Designing a minibinder against a DUF4368 domain-containing protein

The target was a DUF4368 domain-containing protein from Eubacteriales, and the sequence used may represent a single domain of it.

Target sequence: MHYIRYDVLYAYVLVRLQYWSMLAQKDEDKLLKRLLNASDRERNSAKKKQAAELKKAEKRKAEVDGLFAKMYEDWSAGRITEYNFNMLSEKYQNEQKELETKIRQLHETMEAAVQTAADAEKWIALMKQYVNPVELTAELLNTLIEKITVHEAVKGEDGSREQEVEIYYRFIGKID

The binder was a minibinder of 63 residues, which began as: GEEIYHLGDPTLIFEGNKARIIYEKNGKIEEKEFEIKSKEDYASIFRELLEVAIEVEKEKEKQ

The two are predicted to dock like this:
Amino acid sequence: MHYIRYDVLYAYVLVRLQYWSMLAQKDEDKLLKRLLNASDRERNSAKKKQAAELKKAEKRKAEVDGLFAKMYEDWSAGRITEYNFNMLSEKYQNEQKELETKIRQLHETMEAAVQTAADAEKWIALMKQYVNPVELTAELLNTLIEKITVHEAVKGEDGSREQEVEIYYRFIGKID
Amino acid sequence: GEEIYHLGDPTLIFEGNKARIIYEKNGKIEEKEFEIKSKEDYASIFRELLEVAIEVEKEKEKQ
């Protein structure tokens, strides 16, 4: 099993920052356009996934509400015992609470997860302060990068190990 | 608190002159913290991130 080396990771991050630095210096408008397009792709993908999750949660909420209403009718008609009603009532009410919380969180996330042109312009202005970086420094990384995630390795067709590394830049997320 | 979503995959987070590596091991969220004073610290921190990624993969293989 072949793991990515730390010197390769270091070089990868540095080369990505050097590329963005070069683009920011030589063609700021092109960089801005690429950041806005990347934001649109990520926002559209996340929005689509969140919309599907919301629709699924709302559908299940309606199903549980209907089951609870039918159970209440059956209890009122004497068709189920008080013990079973209490047990099922607690189960459905707990699921209803969980679904209501999930639906609320999805709405809040969908309203808050919009990257703006202002964020892209802010990041470019910061990137322009670092002309042709030759090494990673605390100032450079802390100013421009929020986090780096190393994903589980997958085996490529040639037997090589492929391990995805994602860089999340401050304000703008992934550029890819 | 408000933990974010990618807890299983090892993640290096930069905060001022400190960095944190957050990952999941045996169903628990673990964290390592580092102080950054030089460029050599970043090489060491990247090395530790990759070591954690290897450890996490090995734990998954045992399950």

The site on the target included helical residues such as Y6, L9, Y10 and L141, a strand running from E146 to V150, and the neighbouring loops. All structures and binding outcomes described here were computed, and none was measured. The starting binder could not be placed on the target with confidence. Each candidate was made from, and compared with, the best design so far, called the parent.

Candidate 1. With the substitution D9N, the binder was predicted to bind less strongly. The change removed a negative charge from a binder loop while keeping a side chain of similar size. Neither version had a reliable pose, so contacts could not explain the loss.

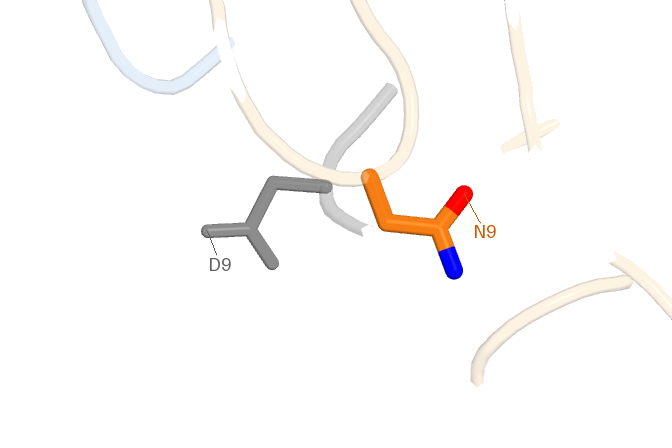
D9N, with the parent laid onto the candidate's pose; close-ups show the old side chain in gray, the new in orange and target residues in blue, though none is near enough to draw here. Here and below, any dashes link polar atoms that lie close in one sampled model; some don't hold up in repeat predictions, and the text doesn't count them.

Candidate 2. The binder bearing F46V and K60M underperformed the parent in the prediction. Both substitutions lay in the binder's helix, one shrinking an aromatic side chain and the other removing a positive charge. The pose remained uncertain, and their effects could not be separated.

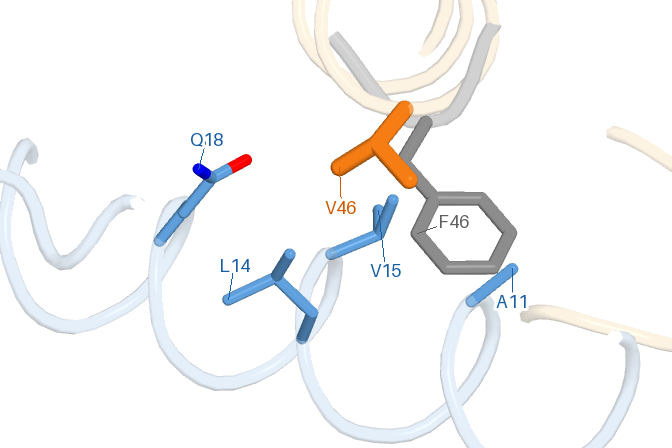
F46V near target A11, L14, V15 and Q18, with the parent laid onto the candidate's pose.

Candidate 3. After I13V, predicted affinity was about level with the parent's. This binder strand residue lost one carbon but stayed branched and hydrophobic. There was still no dependable interface to interpret, and the starting design remained the parent.

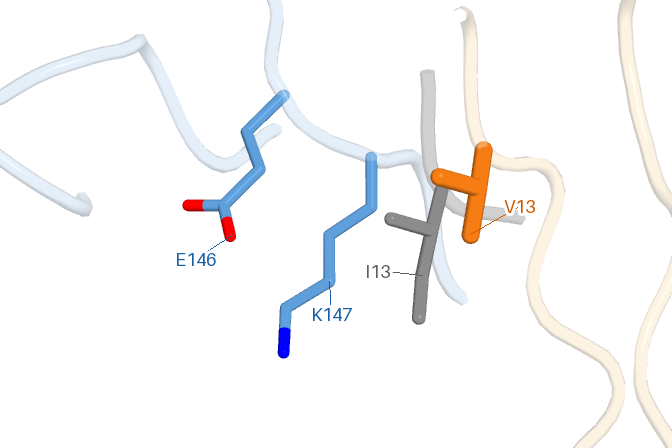
I13V beside target E146 and K147.

Candidate 4. For K39S, predicted binding was higher. The binder now took up a confident pose, with S39 in a loop that just grazed target L136, T137 and A138. Since serine made so little contact, the benefit may have come from removing a long, charged side chain that hindered the loop's approach. K39S was carried forward.

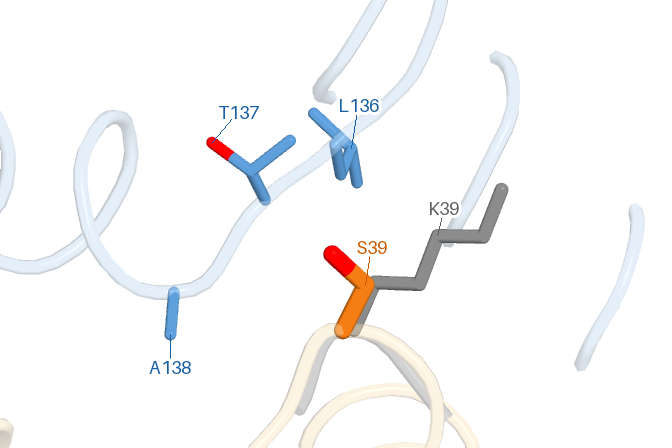
K39S near target L136, T137 and A138, with the parent laid onto the candidate's pose.

Candidate 5. The computed verdict on A43D with L49F was detrimental. In the parent's helix, A43 rested against target Y6 and L49 against target V150, whereas the candidate could not be placed reliably. A charge beside the aromatic ring or extra bulk against the valine might have been responsible, but neither was tested alone.

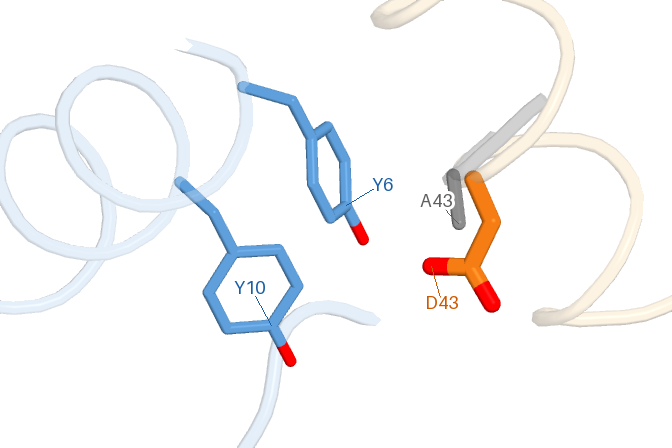
A43D near target Y6 and Y10, overlaid on the parent's pose.

Candidate 6. The pair F14H and E61N was predicted to be strongly affinity-reducing. Binder F14, in the strand, had nestled against target L141, I145 and I148, while its backbone hydrogen-bonded to target R170 and the backbone of target E146. Binder E61, in the helix, had no lasting contact. The candidate lacked a reliable pose, and the more polar ring at position 14 was the likelier cause, though this pairing did not isolate it.

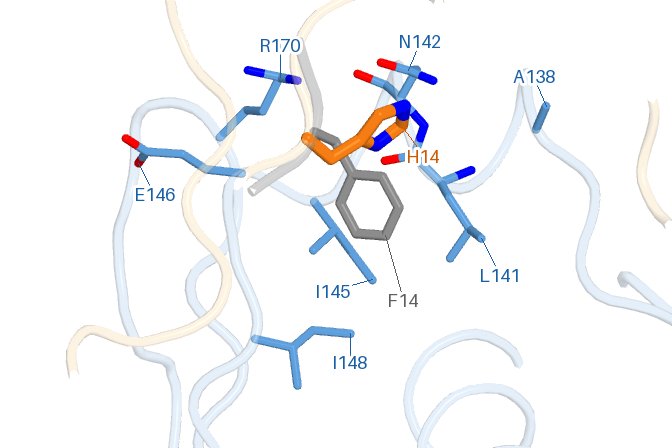
F14H among target L141, I145, E146, I148 and R170, overlaid on the parent's pose.

Candidate 7. With I4L and A43I, the binder was expected to bind about as strongly as before. Binder loop position 4 made no persistent contact in either form, while I43 kept alanine's contact with target Y6 and also reached target Y10. Binder R47 and E57 gained hydrogen bonds to target Y6 and Y3, respectively, but binder F46 lost its packing against Y6. The additional contacts brought no clear benefit, and neither substitution was kept.

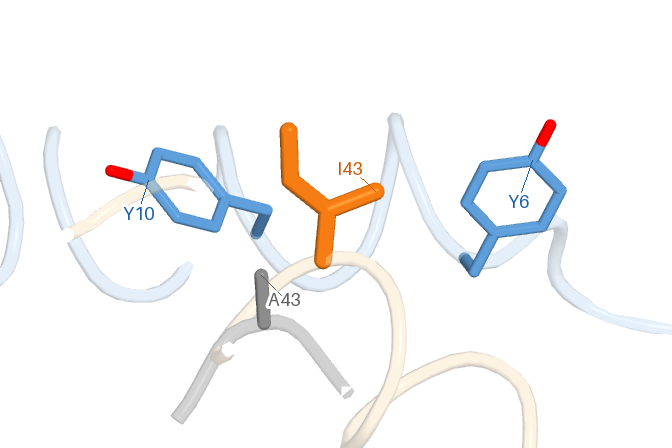
A43I beside target Y6 and Y10.

Candidate 8. The binder bearing T11D was predicted to fall short of the parent. In the binder strand, T11 had lain against target K147 and hydrogen-bonded to target T149. An aspartate might seem a natural partner for that lysine, yet the pose became uncertain. One possibility was that a second negative charge so near binder D9 was unfavorable.

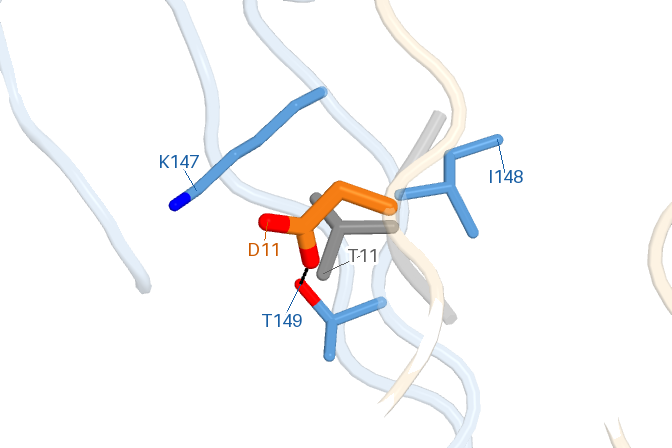
T11D beside target K147, I148 and T149.

Candidate 9. After F14K, the binder showed a large loss of predicted affinity and no longer had a trustworthy pose. This time position 14 was changed alone. The phenyl ring had covered target L141, I145 and I148, and a flexible, charged lysine was presumably a poor match for that hydrophobic patch.

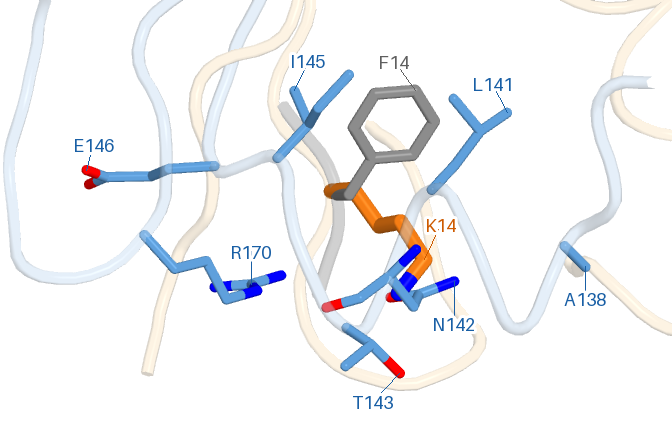
F14K near target L141, N142, I145 and E146, overlaid on the parent's pose.

Candidate 10. For F14W with F46R, modelled binding was far lower. Binder F14 had occupied its hydrophobic patch, and binder F46 had touched target Y6, L9, Y10, L136 and I148. With both replaced, no reliable pose emerged. Tryptophan may have been too large and arginine too polar, but their shares of the loss were unknown.

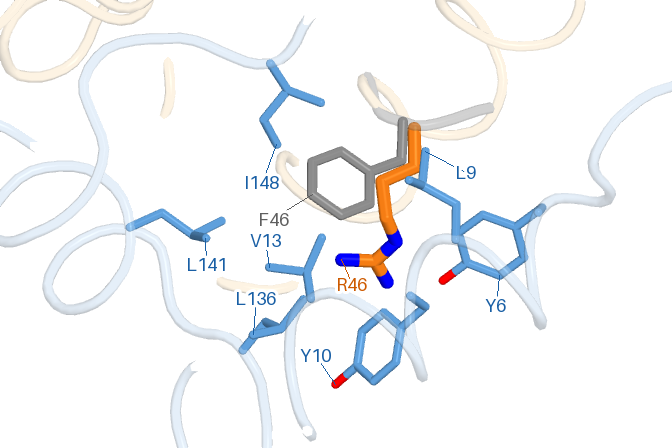
F46R among target Y6, L9, Y10, L136 and I148, overlaid on the parent's pose.

Candidate 11. The computed verdict on L50E was highly beneficial. In the binder helix, L50 had packed against target I4, R5, Y6 and L9. Glutamate kept the contacts with R5 and Y6 and added a hydrogen bond to the Y6 backbone. Target Y6 lay at the start of a helix, where exposed backbone NH groups often welcome a carboxylate, which plausibly explained the gain. Elsewhere, binder R47 gained a hydrogen bond to target Y6 and binder L49 met target L9, while binder A43 and F46 lost contact with Y6 and binder A53 with target V150. L50E joined K39S in the parent.

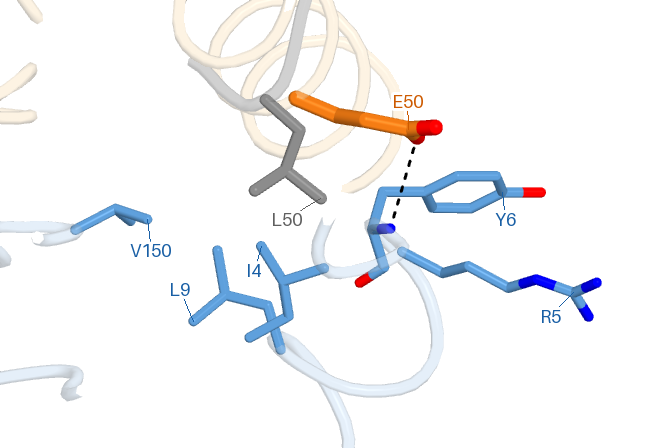
L50E beside target I4, R5, Y6 and L9.

Candidate 12. T11D, tried on this new parent, was predicted to be strongly affinity-reducing. Aspartate kept the hydrogen bond to target T149 but lost threonine's packing against target K147. Binder I36 gained contact with target A138, while binder L49 and E57 parted from target L9 and E152, respectively. Keeping the hydrogen bond was evidently not enough, and the new charge again sat near binder D9.

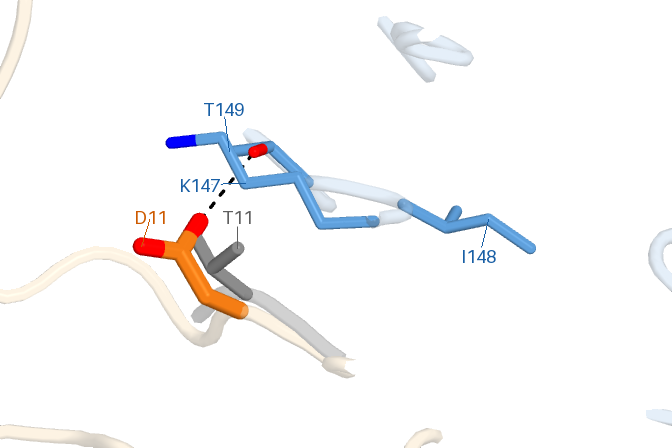
T11D with target K147, I148 and T149.

Candidate 13. With L12V, the binder was predicted to bind less strongly. This strand residue kept its backbone hydrogen bond with target I148, and valine added packing against the same residue. Binder F46 regained target Y6, while binder E57 lost target E152. These contacts did not clearly account for the decline.

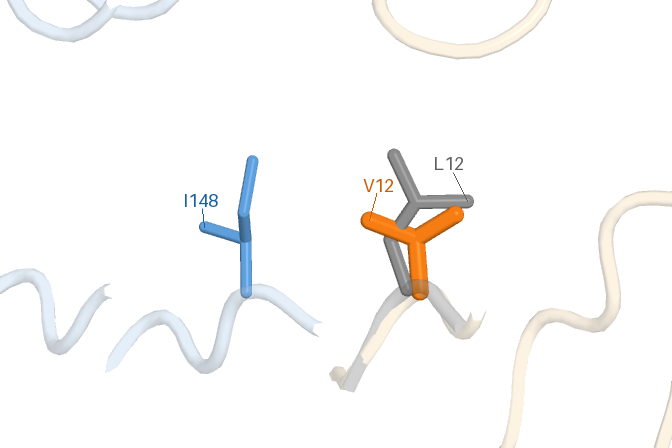
L12V beside target I148.

Candidate 14. The binder bearing F14R fell far behind the parent in the prediction and could not be positioned with confidence. Like lysine, arginine put a charge where the phenyl ring had met target L141, I145 and I148. Taken together, the variants at position 14 suggested a need for both the nonpolar character and the size of phenylalanine.

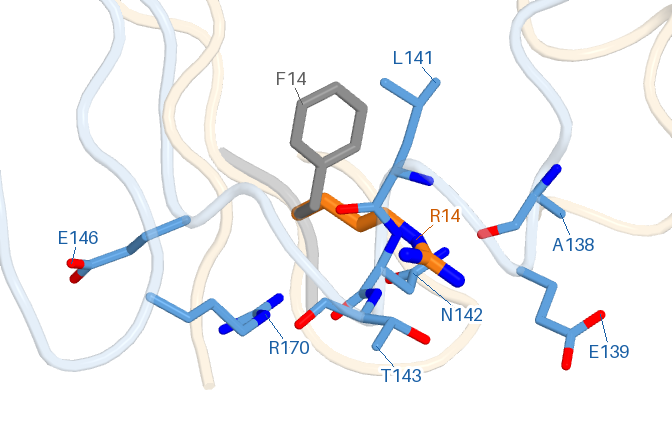
F14R near target L141, N142, E146 and R170, overlaid on the parent's pose.

Candidate 15. After D9L, predicted affinity dropped sharply. Binder D9 had both touched and hydrogen-bonded to target H151, and with leucine the pose became unreliable. A side chain unable to form hydrogen bonds probably suited this polar loop contact poorly.

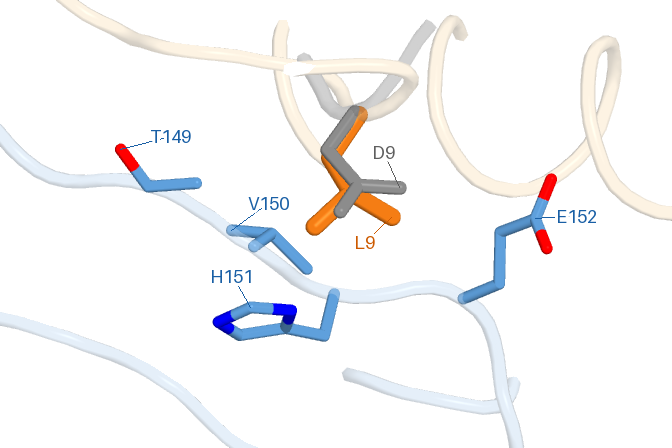
D9L near target T149, V150, H151 and E152.

Candidate 16. For D9N with T11D, predicted binding was higher. Binder N9 exchanged the contacts with target H151 for a backbone hydrogen bond with target V150. Binder D11 lay against target T149, without threonine's hydrogen bond or its contact with target K147. Binder P10, L12 and F14 gained packing against target V150, I148 and N142, respectively, while binder Y42, L49 and E57 lost theirs against target T137, L9 and E152. Each substitution had been unfavorable alone, although D9N was tested only on the starting design. The sole difference from candidate 12 was N9, so the outcome with D11 depended on position 9, perhaps because the pair moved a negative charge instead of adding one. Both were carried forward.

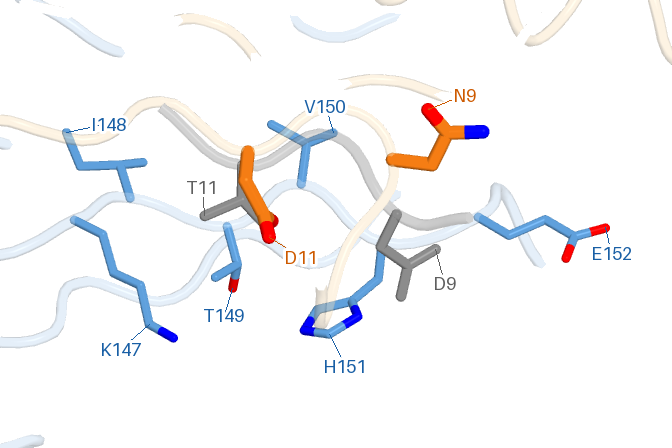
D9N and T11D alongside target K147 through E152.

Candidate 17. The computed verdict on L12V in this background was severely detrimental. Valine, like leucine, touched target I148 and kept the backbone hydrogen bond to it. The losses lay elsewhere: binder F14 left target N142, and binder S38 and E40 lost backbone hydrogen bonds with target E139 and A138, although binder Y42 regained target T137. The shorter, β-branched side chain may have altered how the binder sat on the target, which would fit both tests of L12V.

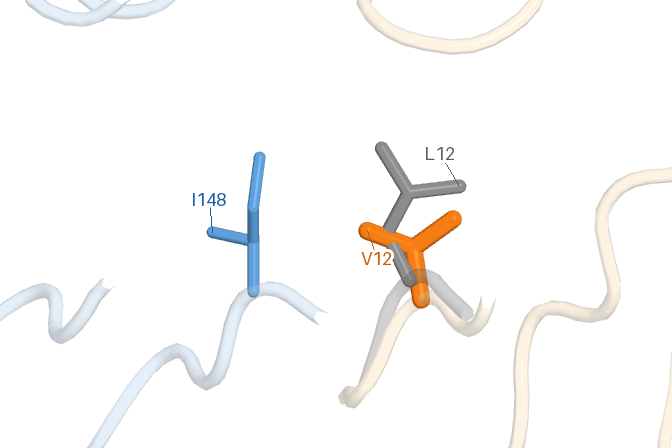
L12V with target I148.

Candidate 18. The pair P10V and I36V was predicted to be affinity-enhancing. In the binder strand, V10 kept the backbone hydrogen bond with target V150 but lost proline's packing there, while binder loop residue 36 only brushed target A138 in either form. Binder N9 traded its bond with V150 for one to the backbone of target E152 and settled against target T149 and H151. Binder L12 lost its packing against target I148. Valine has the backbone NH that proline lacks and generally suits strands, which may have helped, but neither substitution was isolated. Both were kept.

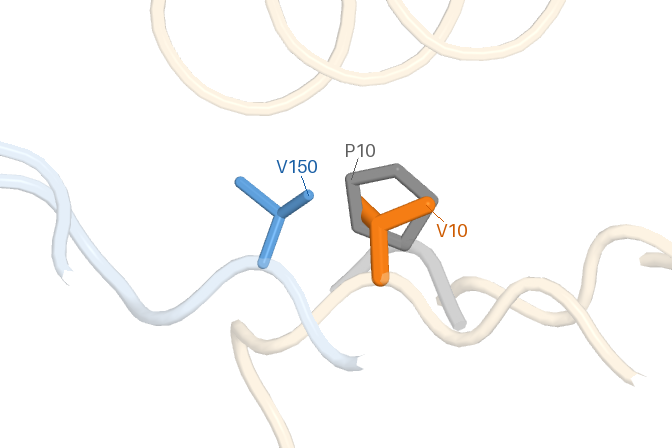
P10V beside target V150.

Candidate 18 was the best design overall and was predicted to bind far better than the start. It carried D9N, P10V, T11D, I36V, K39S and L50E, and its modelled interface was confident.

Final sequence: GEEIYHLGNVDLIFEGNKARIIYEKNGKIEEKEFEVKSSEDYASIFRELEEVAIEVEKEKEKQ

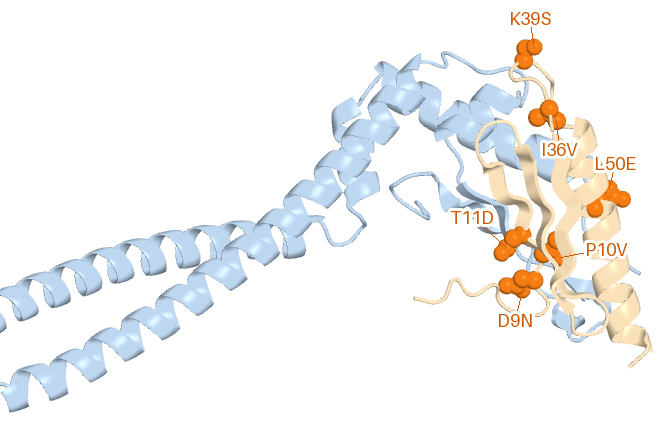
The whole final complex, with the target pale blue, the binder pale orange and side chains that differ from the start as orange spheres.

The predictions favored a binder whose strand paired with the target's, through backbone hydrogen bonds from binder positions 10, 12 and 14 to target V150, I148 and E146. Binder F14 and F46 covered the hydrophobic surface around target L141 and I148, with firmer evidence for phenylalanine at 14 because 46 was never changed alone. Glutamate was favored at binder position 50, facing the start of the target helix at Y6. So was a small serine at 39, within a loop whose backbone bonded to target L136, A138 and E139. At the end of the final binder's helix, E57 and E61 formed salt bridges with target R161, and K60 with target E152, though their individual worth was untested.

Along the strand and the loop before it, the predictions favored asparagine at binder position 9 together with aspartate at 11, leucine at 12, and valine at 10, at least alongside valine at 36. They argued against a positive charge at 14, valine at 12, leucine at 9, and aspartates at both 9 and 11.